The starting design is a 63-residue minibinder that lays its strands against the hydrogenase maturation factor HypA of an Actinomycetes bacterium. All structures and effects described here come from a computer model's assessment of the interface, not from measurement.

Target sequence: MHEYSITCSIIKILNDLIKKHKIKKIKKINFDISPLAHIEPQSIEFYYDFLTKSSKVLKDASLKFRKDKIKIECSICGKSFKSENIVSNCVYCSGNKLRIINSDDIKIMSIET

Starting design: DELVPVLEATVIVKKLKDGSKKFTIRLRRRIVTKKEAKRLQKEAEKQRKNANEGAYTFYLPLN

The binder's second strand pairs with the target strand running from Asp105 to Ile111, while its first and third strands rest against the target helix spanning Ser5 to His21. Each mutant is made from, and compared with, the best design so far, called the reference.

The first mutant has leucine in place of Phe23, a second-strand residue that packs against target Leu17, His21, Ile23 and Ile111. Predicted binding is weaker. Leucine keeps only Leu17, which binder Val11 now also touches. The smaller side chain probably cannot span the patch that the ring covers.

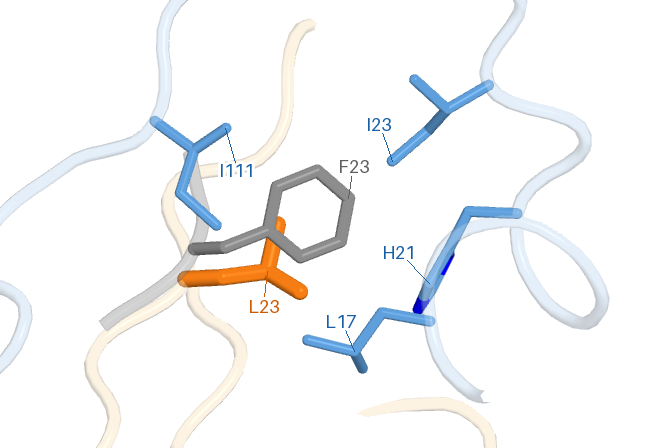
Leucine in place of Phe23 near target Leu17, His21, Ile23 and Ile111, with the old side chain gray, the new one orange and target residues blue. Dashes in these pictures mark polar contacts in a single prediction; only those that persist from model to model count as bonds in the text.

Further along that strand, lysine is tried in place of Leu27, which packs on target Ile10 and Ile106 and forms backbone hydrogen bonds with Asp105 and Ile106. This mutant is far less likely to bind, by the model. It has no reliable placement on the target, plausibly because burying a charge among isoleucines is costly.

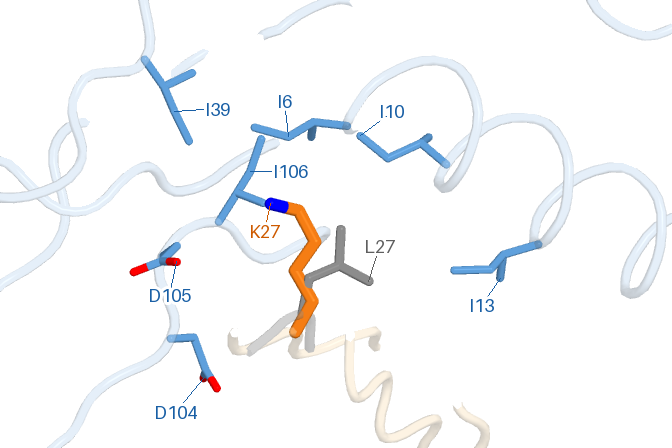
Lysine in place of Leu27, overlaid on the earlier pose near target Ile10, Asp105 and Ile106.

Another mutant has phenylalanine in place of both Leu27 and Leu7, the latter a first-strand residue that grazes target Ser9. The pair is predicted to be tolerated, with no clear gain, so the reference stays. Phe7 packs on target Ile6 and Ser9, and Phe27 adds Ile13 and Ile108 while keeping the backbone bonds. Extra contacts evidently need not improve a design.

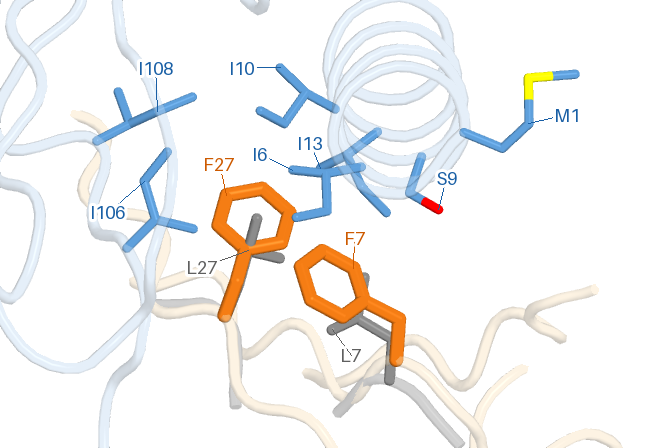
Phenylalanine in place of Leu7 and Leu27, near target Ile6, Ser9, Ile10, Ile13, Ile106 and Ile108.

Arginine in place of Leu27 comes together with tryptophan in place of Tyr56, a third-strand residue lying on target Lys20. Computed binding goes down sharply, and the model settles on no dependable arrangement. A charge at position 27 is the suspect, given the lysine result, but the tryptophan may contribute.

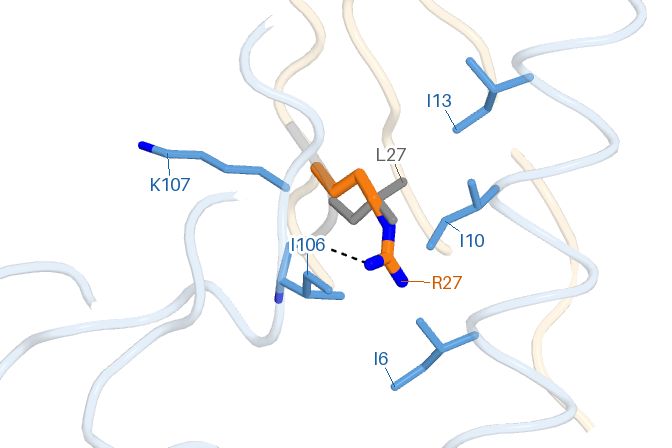
Arginine in place of Leu27, near target Ile6, Ile10, Ile13 and Ile106.

Tyrosine is next put in place of Ile25, which packs on target Ile13, Leu17 and Ile108 and pairs with the Ile108 backbone. The edit is predicted to be severely damaging, leaving the binder's position uncertain. A bulky ring with a polar tip probably fits poorly in this oily space between helix and strand.

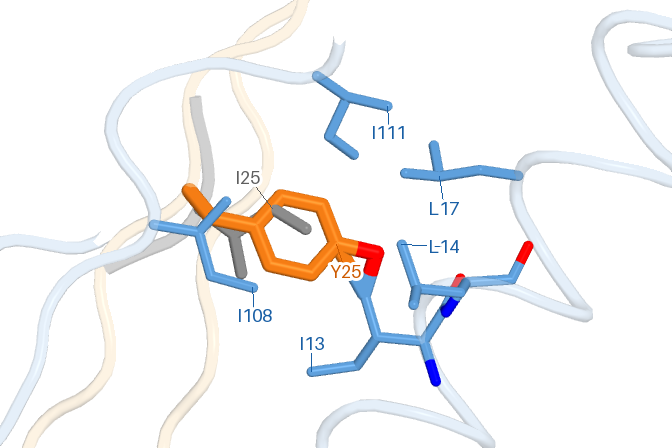
Tyrosine in place of Ile25, near target Ile13, Leu14, Leu17, Ile108 and Ile111.

Histidine in place of Arg26 alters a second-strand residue that forms a salt bridge with target Asp104 and lies against Lys107. Predicted binding is about the same, and the edit is not kept. Histidine still touches Lys107 and hydrogen-bonds to Asp105, while binder Leu27 loses its backbone bond to that aspartate. One polar contact seems able to stand in for another here.

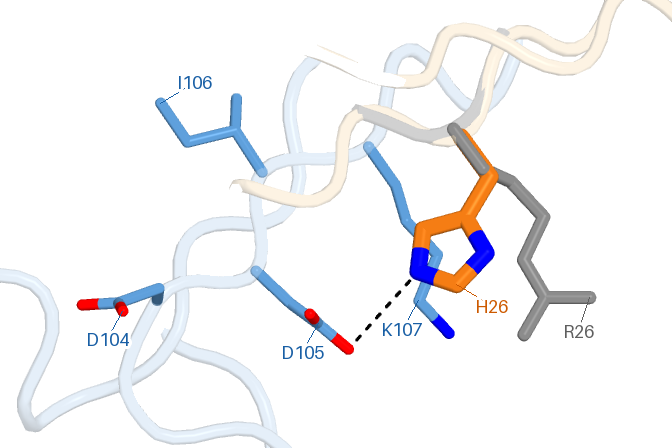
Histidine in place of Arg26, beside target Asp104, Asp105 and Lys107.

On the third strand, tyrosine goes in place of Pro61, which has no persistent contact with the target. This mutant is more likely to bind, by the model, and becomes the reference. Tyr61 makes no steady contact either, so the interface offers no explanation. Proline lacks a backbone amide hydrogen, and replacing it may make the strand more regular.

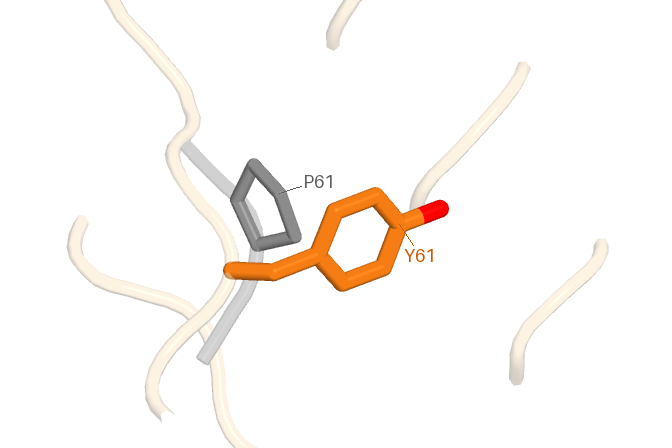
Tyrosine in place of Pro61, with no target residue close enough to draw.

Isoleucine in place of Val6 enlarges a first-strand residue with no regular target contact. Computed binding goes down. Ile6 also stays clear of the target, yet binder Arg26 loses its packing and salt bridge with target Asp104, and binder Leu27 its backbone bond to Asp105. The effect is presumably indirect.

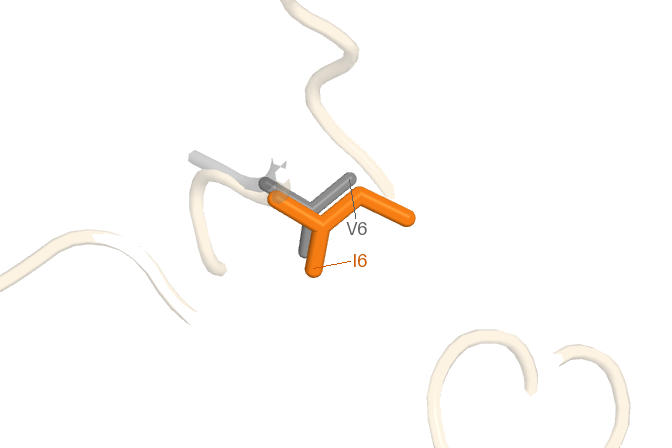
Isoleucine in place of Val6, with no target residue nearby.

Glutamate in place of Lys14 reverses a charge at another first-strand position without lasting target contact. Predicted binding is weaker. The same links to target Asp104 and Asp105 disappear, although the backbone of binder Ala51 gains a hydrogen bond to target Lys20. Glu14 itself makes no steady contact, so the cause is unclear.

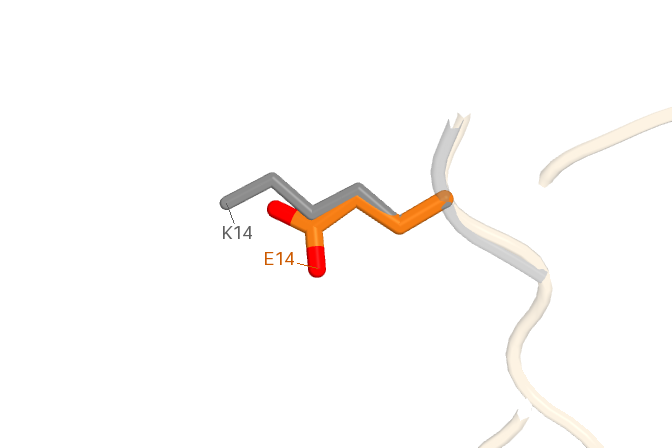
Glutamate in place of Lys14, with no target residue in range.

Tryptophan is then tried in place of Leu27, the residue on target Ile10 and Ile106. Computed binding goes down steeply. The ring hydrogen-bonds to target Ser9 and extends to Ile13, Lys107 and Ile108, and the backbone pairing survives, but binder Leu60 loses target Ile13. Tryptophan probably overfills the site and crowds its neighbor.

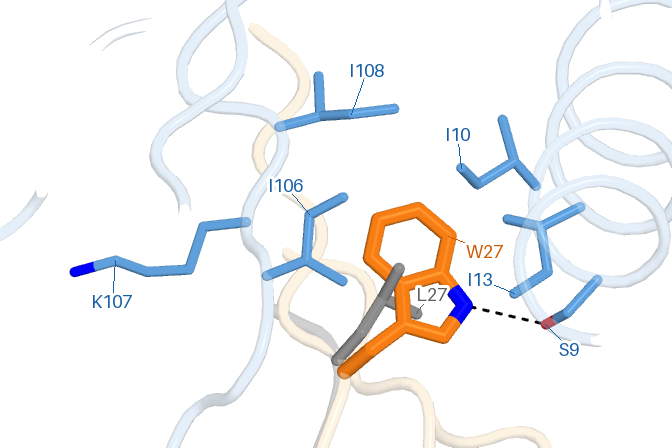
Tryptophan in place of Leu27, among target Ser9, Ile10, Ile13, Ile106 and Ile108.

Leucine in place of Pro5 changes a first-strand residue with no consistent target contact. The edit is predicted to be advantageous and joins Tyr61 in the reference. Leu5 only brushes target His2. Elsewhere, binder Lys21 now packs on target His21 and binder Arg29 on target Ile39, while binder Arg26 leaves target Lys107. A change in the backbone seems a likelier cause than the leucine's own packing.

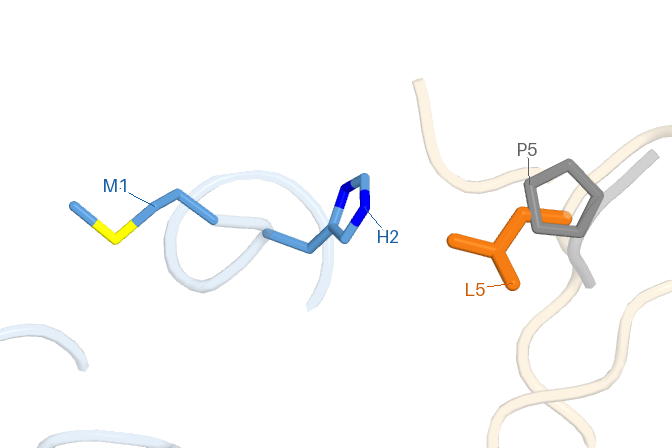
Leucine in place of Pro5, near target Met1 and His2.

Methionine in place of Lys21 edits a second-strand residue that both packs on and hydrogen-bonds to target His21. The mutant is less likely to bind, by the model. Methionine keeps the packing, and binder Arg26 regains target Lys107, but the hydrogen bond is gone, which suggests that lysine's amino group matters.

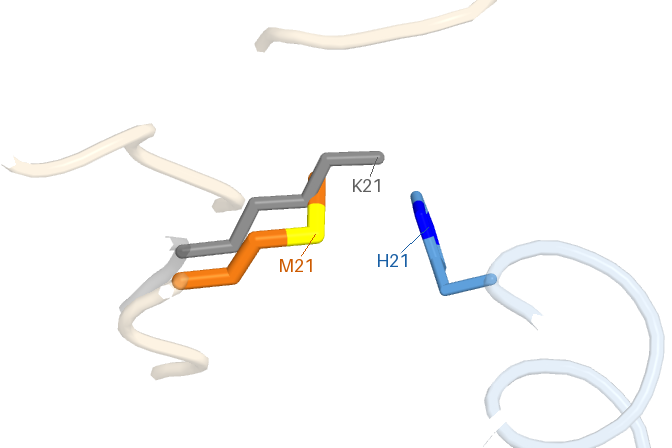
Methionine in place of Lys21, beside target His21.

One mutant combines alanine in place of Phe58, which lies on target Ile13 and Asp16 from the third strand, with phenylalanine in place of Leu62, a loop residue on target Ser5 and Ile6. Predicted binding is much weaker. Neither new residue holds a contact, binder Leu60 loses target Ile13, and binder Arg29 loses target Ile39, despite some gains elsewhere. Reduced coverage of the helix is the likely cause, though the edits cannot be separated.

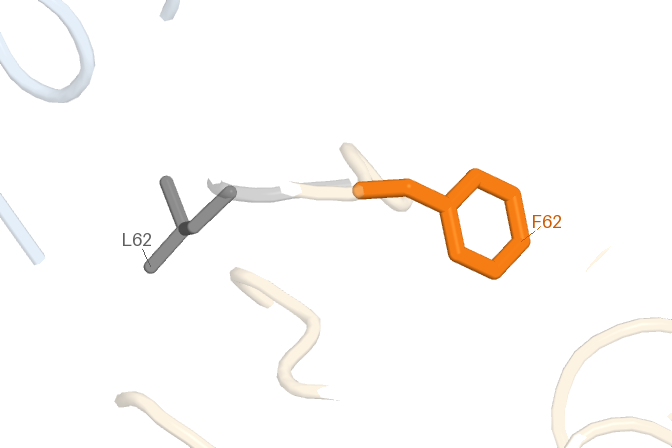
Phenylalanine in place of Leu62, with the old binder overlaid on the new pose and no target residue close enough to draw.

Phenylalanine in place of Ile25, which at this stage touches only target Ile108, is paired with methionine in place of Leu60, a third-strand residue on target Ser9 and Ile13. Computed binding goes down. Phe25 adds target Ile13, Leu14, Leu17 and Ile111, and Met60 adds Lys12. However, binder Ala9 loses target Ile13 and binder Thr24 its hydrogen bond to the target Met109 backbone. A ring at position 25 may wedge the partners apart, consistent with the tyrosine result, but Met60 could share responsibility.

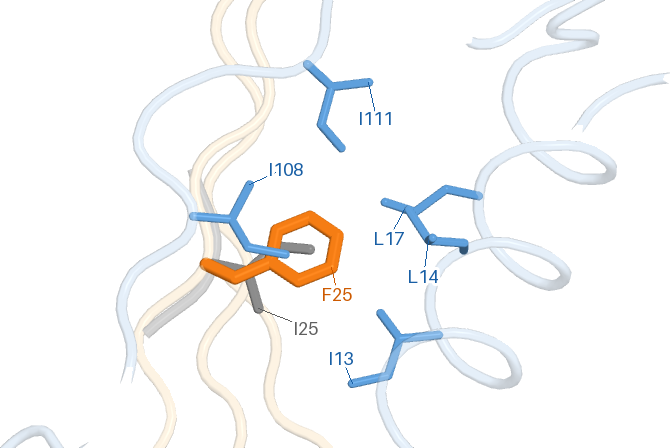
Phenylalanine in place of Ile25, among target Ile13, Leu14, Leu17, Ile108 and Ile111.

Methionine in place of Leu27, on target Ile10 and Ile106, accompanies tyrosine in place of Glu53, a loop residue with no stable target contact. Predicted binding is stronger, and both edits enter the reference. Met27 keeps leucine's contacts and adds target Lys107 and Ile108. Tyr53 skims target His21, to which the backbone of binder Asn52 now hydrogen-bonds, while binder Ala9 and Val13 lose their hold on the helix. A flexible nonpolar chain may suit position 27, but either edit could account for the gain.

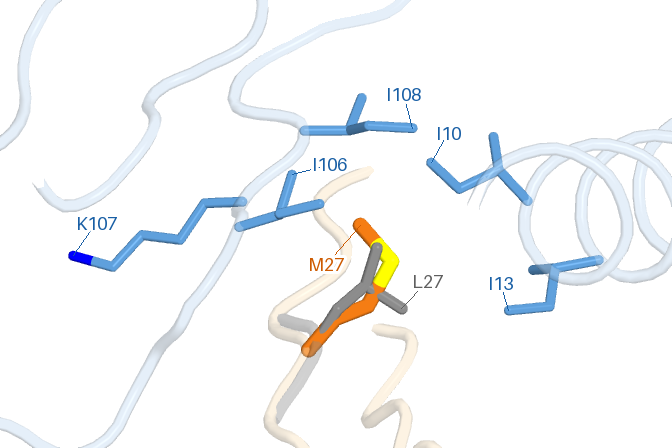
Methionine in place of Leu27, near target Ile10, Ile106, Lys107 and Ile108.

Phenylalanine in place of Met27, which spans target Ile10 and Ile106 to Ile108, is combined with isoleucine in place of Leu62, on target Ser5 and Ile6. The pair is predicted to be damaging. Phe27 exchanges target Lys107 for Ile13, and Ile62 loses Ile6. A stiffer side chain at 27 or shorter reach at 62 could be responsible.

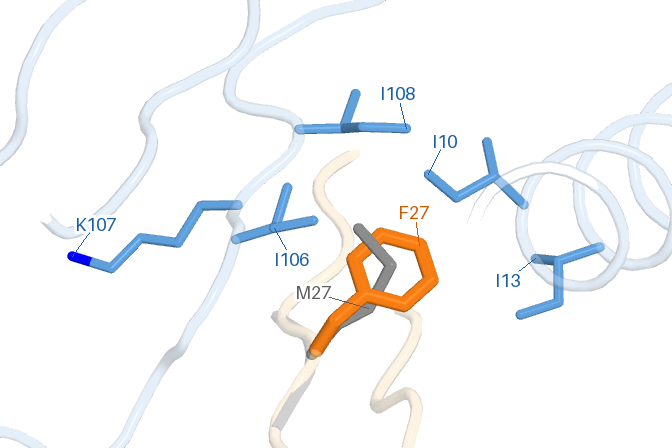
Phenylalanine in place of Met27, near target Ile10, Ile13, Ile106 and Ile108.

In the binder's helix, leucine goes in place of Arg48, whose backbone hydrogen-bonds to target Lys20. Computed binding goes down. Leu48 makes only glancing contact with Lys20, and binder Asn52 loses its bond to target His21, although binder Val13 returns there. Since both lost bonds use the binder's backbone, arginine may help by positioning this segment.

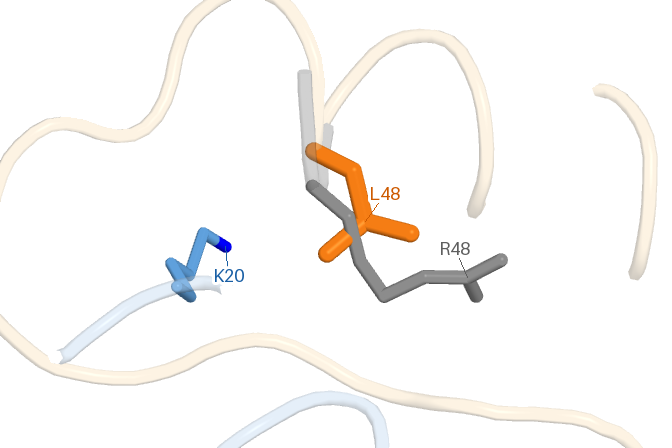
Leucine in place of Arg48, beside target Lys20.

The best design overall carries leucine in place of Pro5, methionine in place of Leu27, tyrosine in place of Glu53 and tyrosine in place of Pro61. Its predicted binding is far stronger than that of the start, and its interface is modelled with confidence.

Final design: DELVLVLEATVIVKKLKDGSKKFTIRMRRRIVTKKEAKRLQKEAEKQRKNANYGAYTFYLYLN

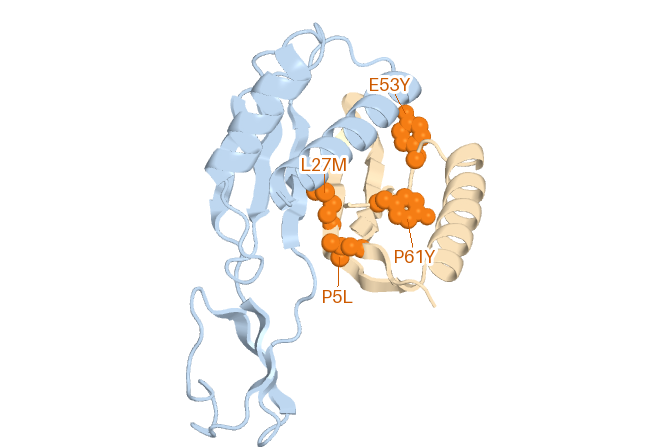
The final complex, with the target pale blue, the binder pale orange and the side chains that differ from the start as orange spheres.

For this target, the predictions favor a binder strand that pairs with target Asp105, Ile106 and Ile108 and turns well-fitted nonpolar side chains toward the neighboring isoleucines and leucines: phenylalanine at binder position 23, isoleucine at 25, and methionine or leucine at 27. They also favor keeping binder Phe58, Leu60 and Leu62 along the target helix, though these are edited only in pairs with other changes.

At the rim, the favored binder residues are polar, with Lys21 at target His21, Arg48 near target Lys20, and arginine or histidine at 26 beside target Asp104 and Asp105, the latter also forming a salt bridge with binder Arg29. The predictions argue against positive charge or tryptophan at 27, aromatic rings at 25, a smaller residue at 23, and the strand prolines at 5 and 61. Even positions that do not touch the target need care, as the model prefers the original Val6 and Lys14.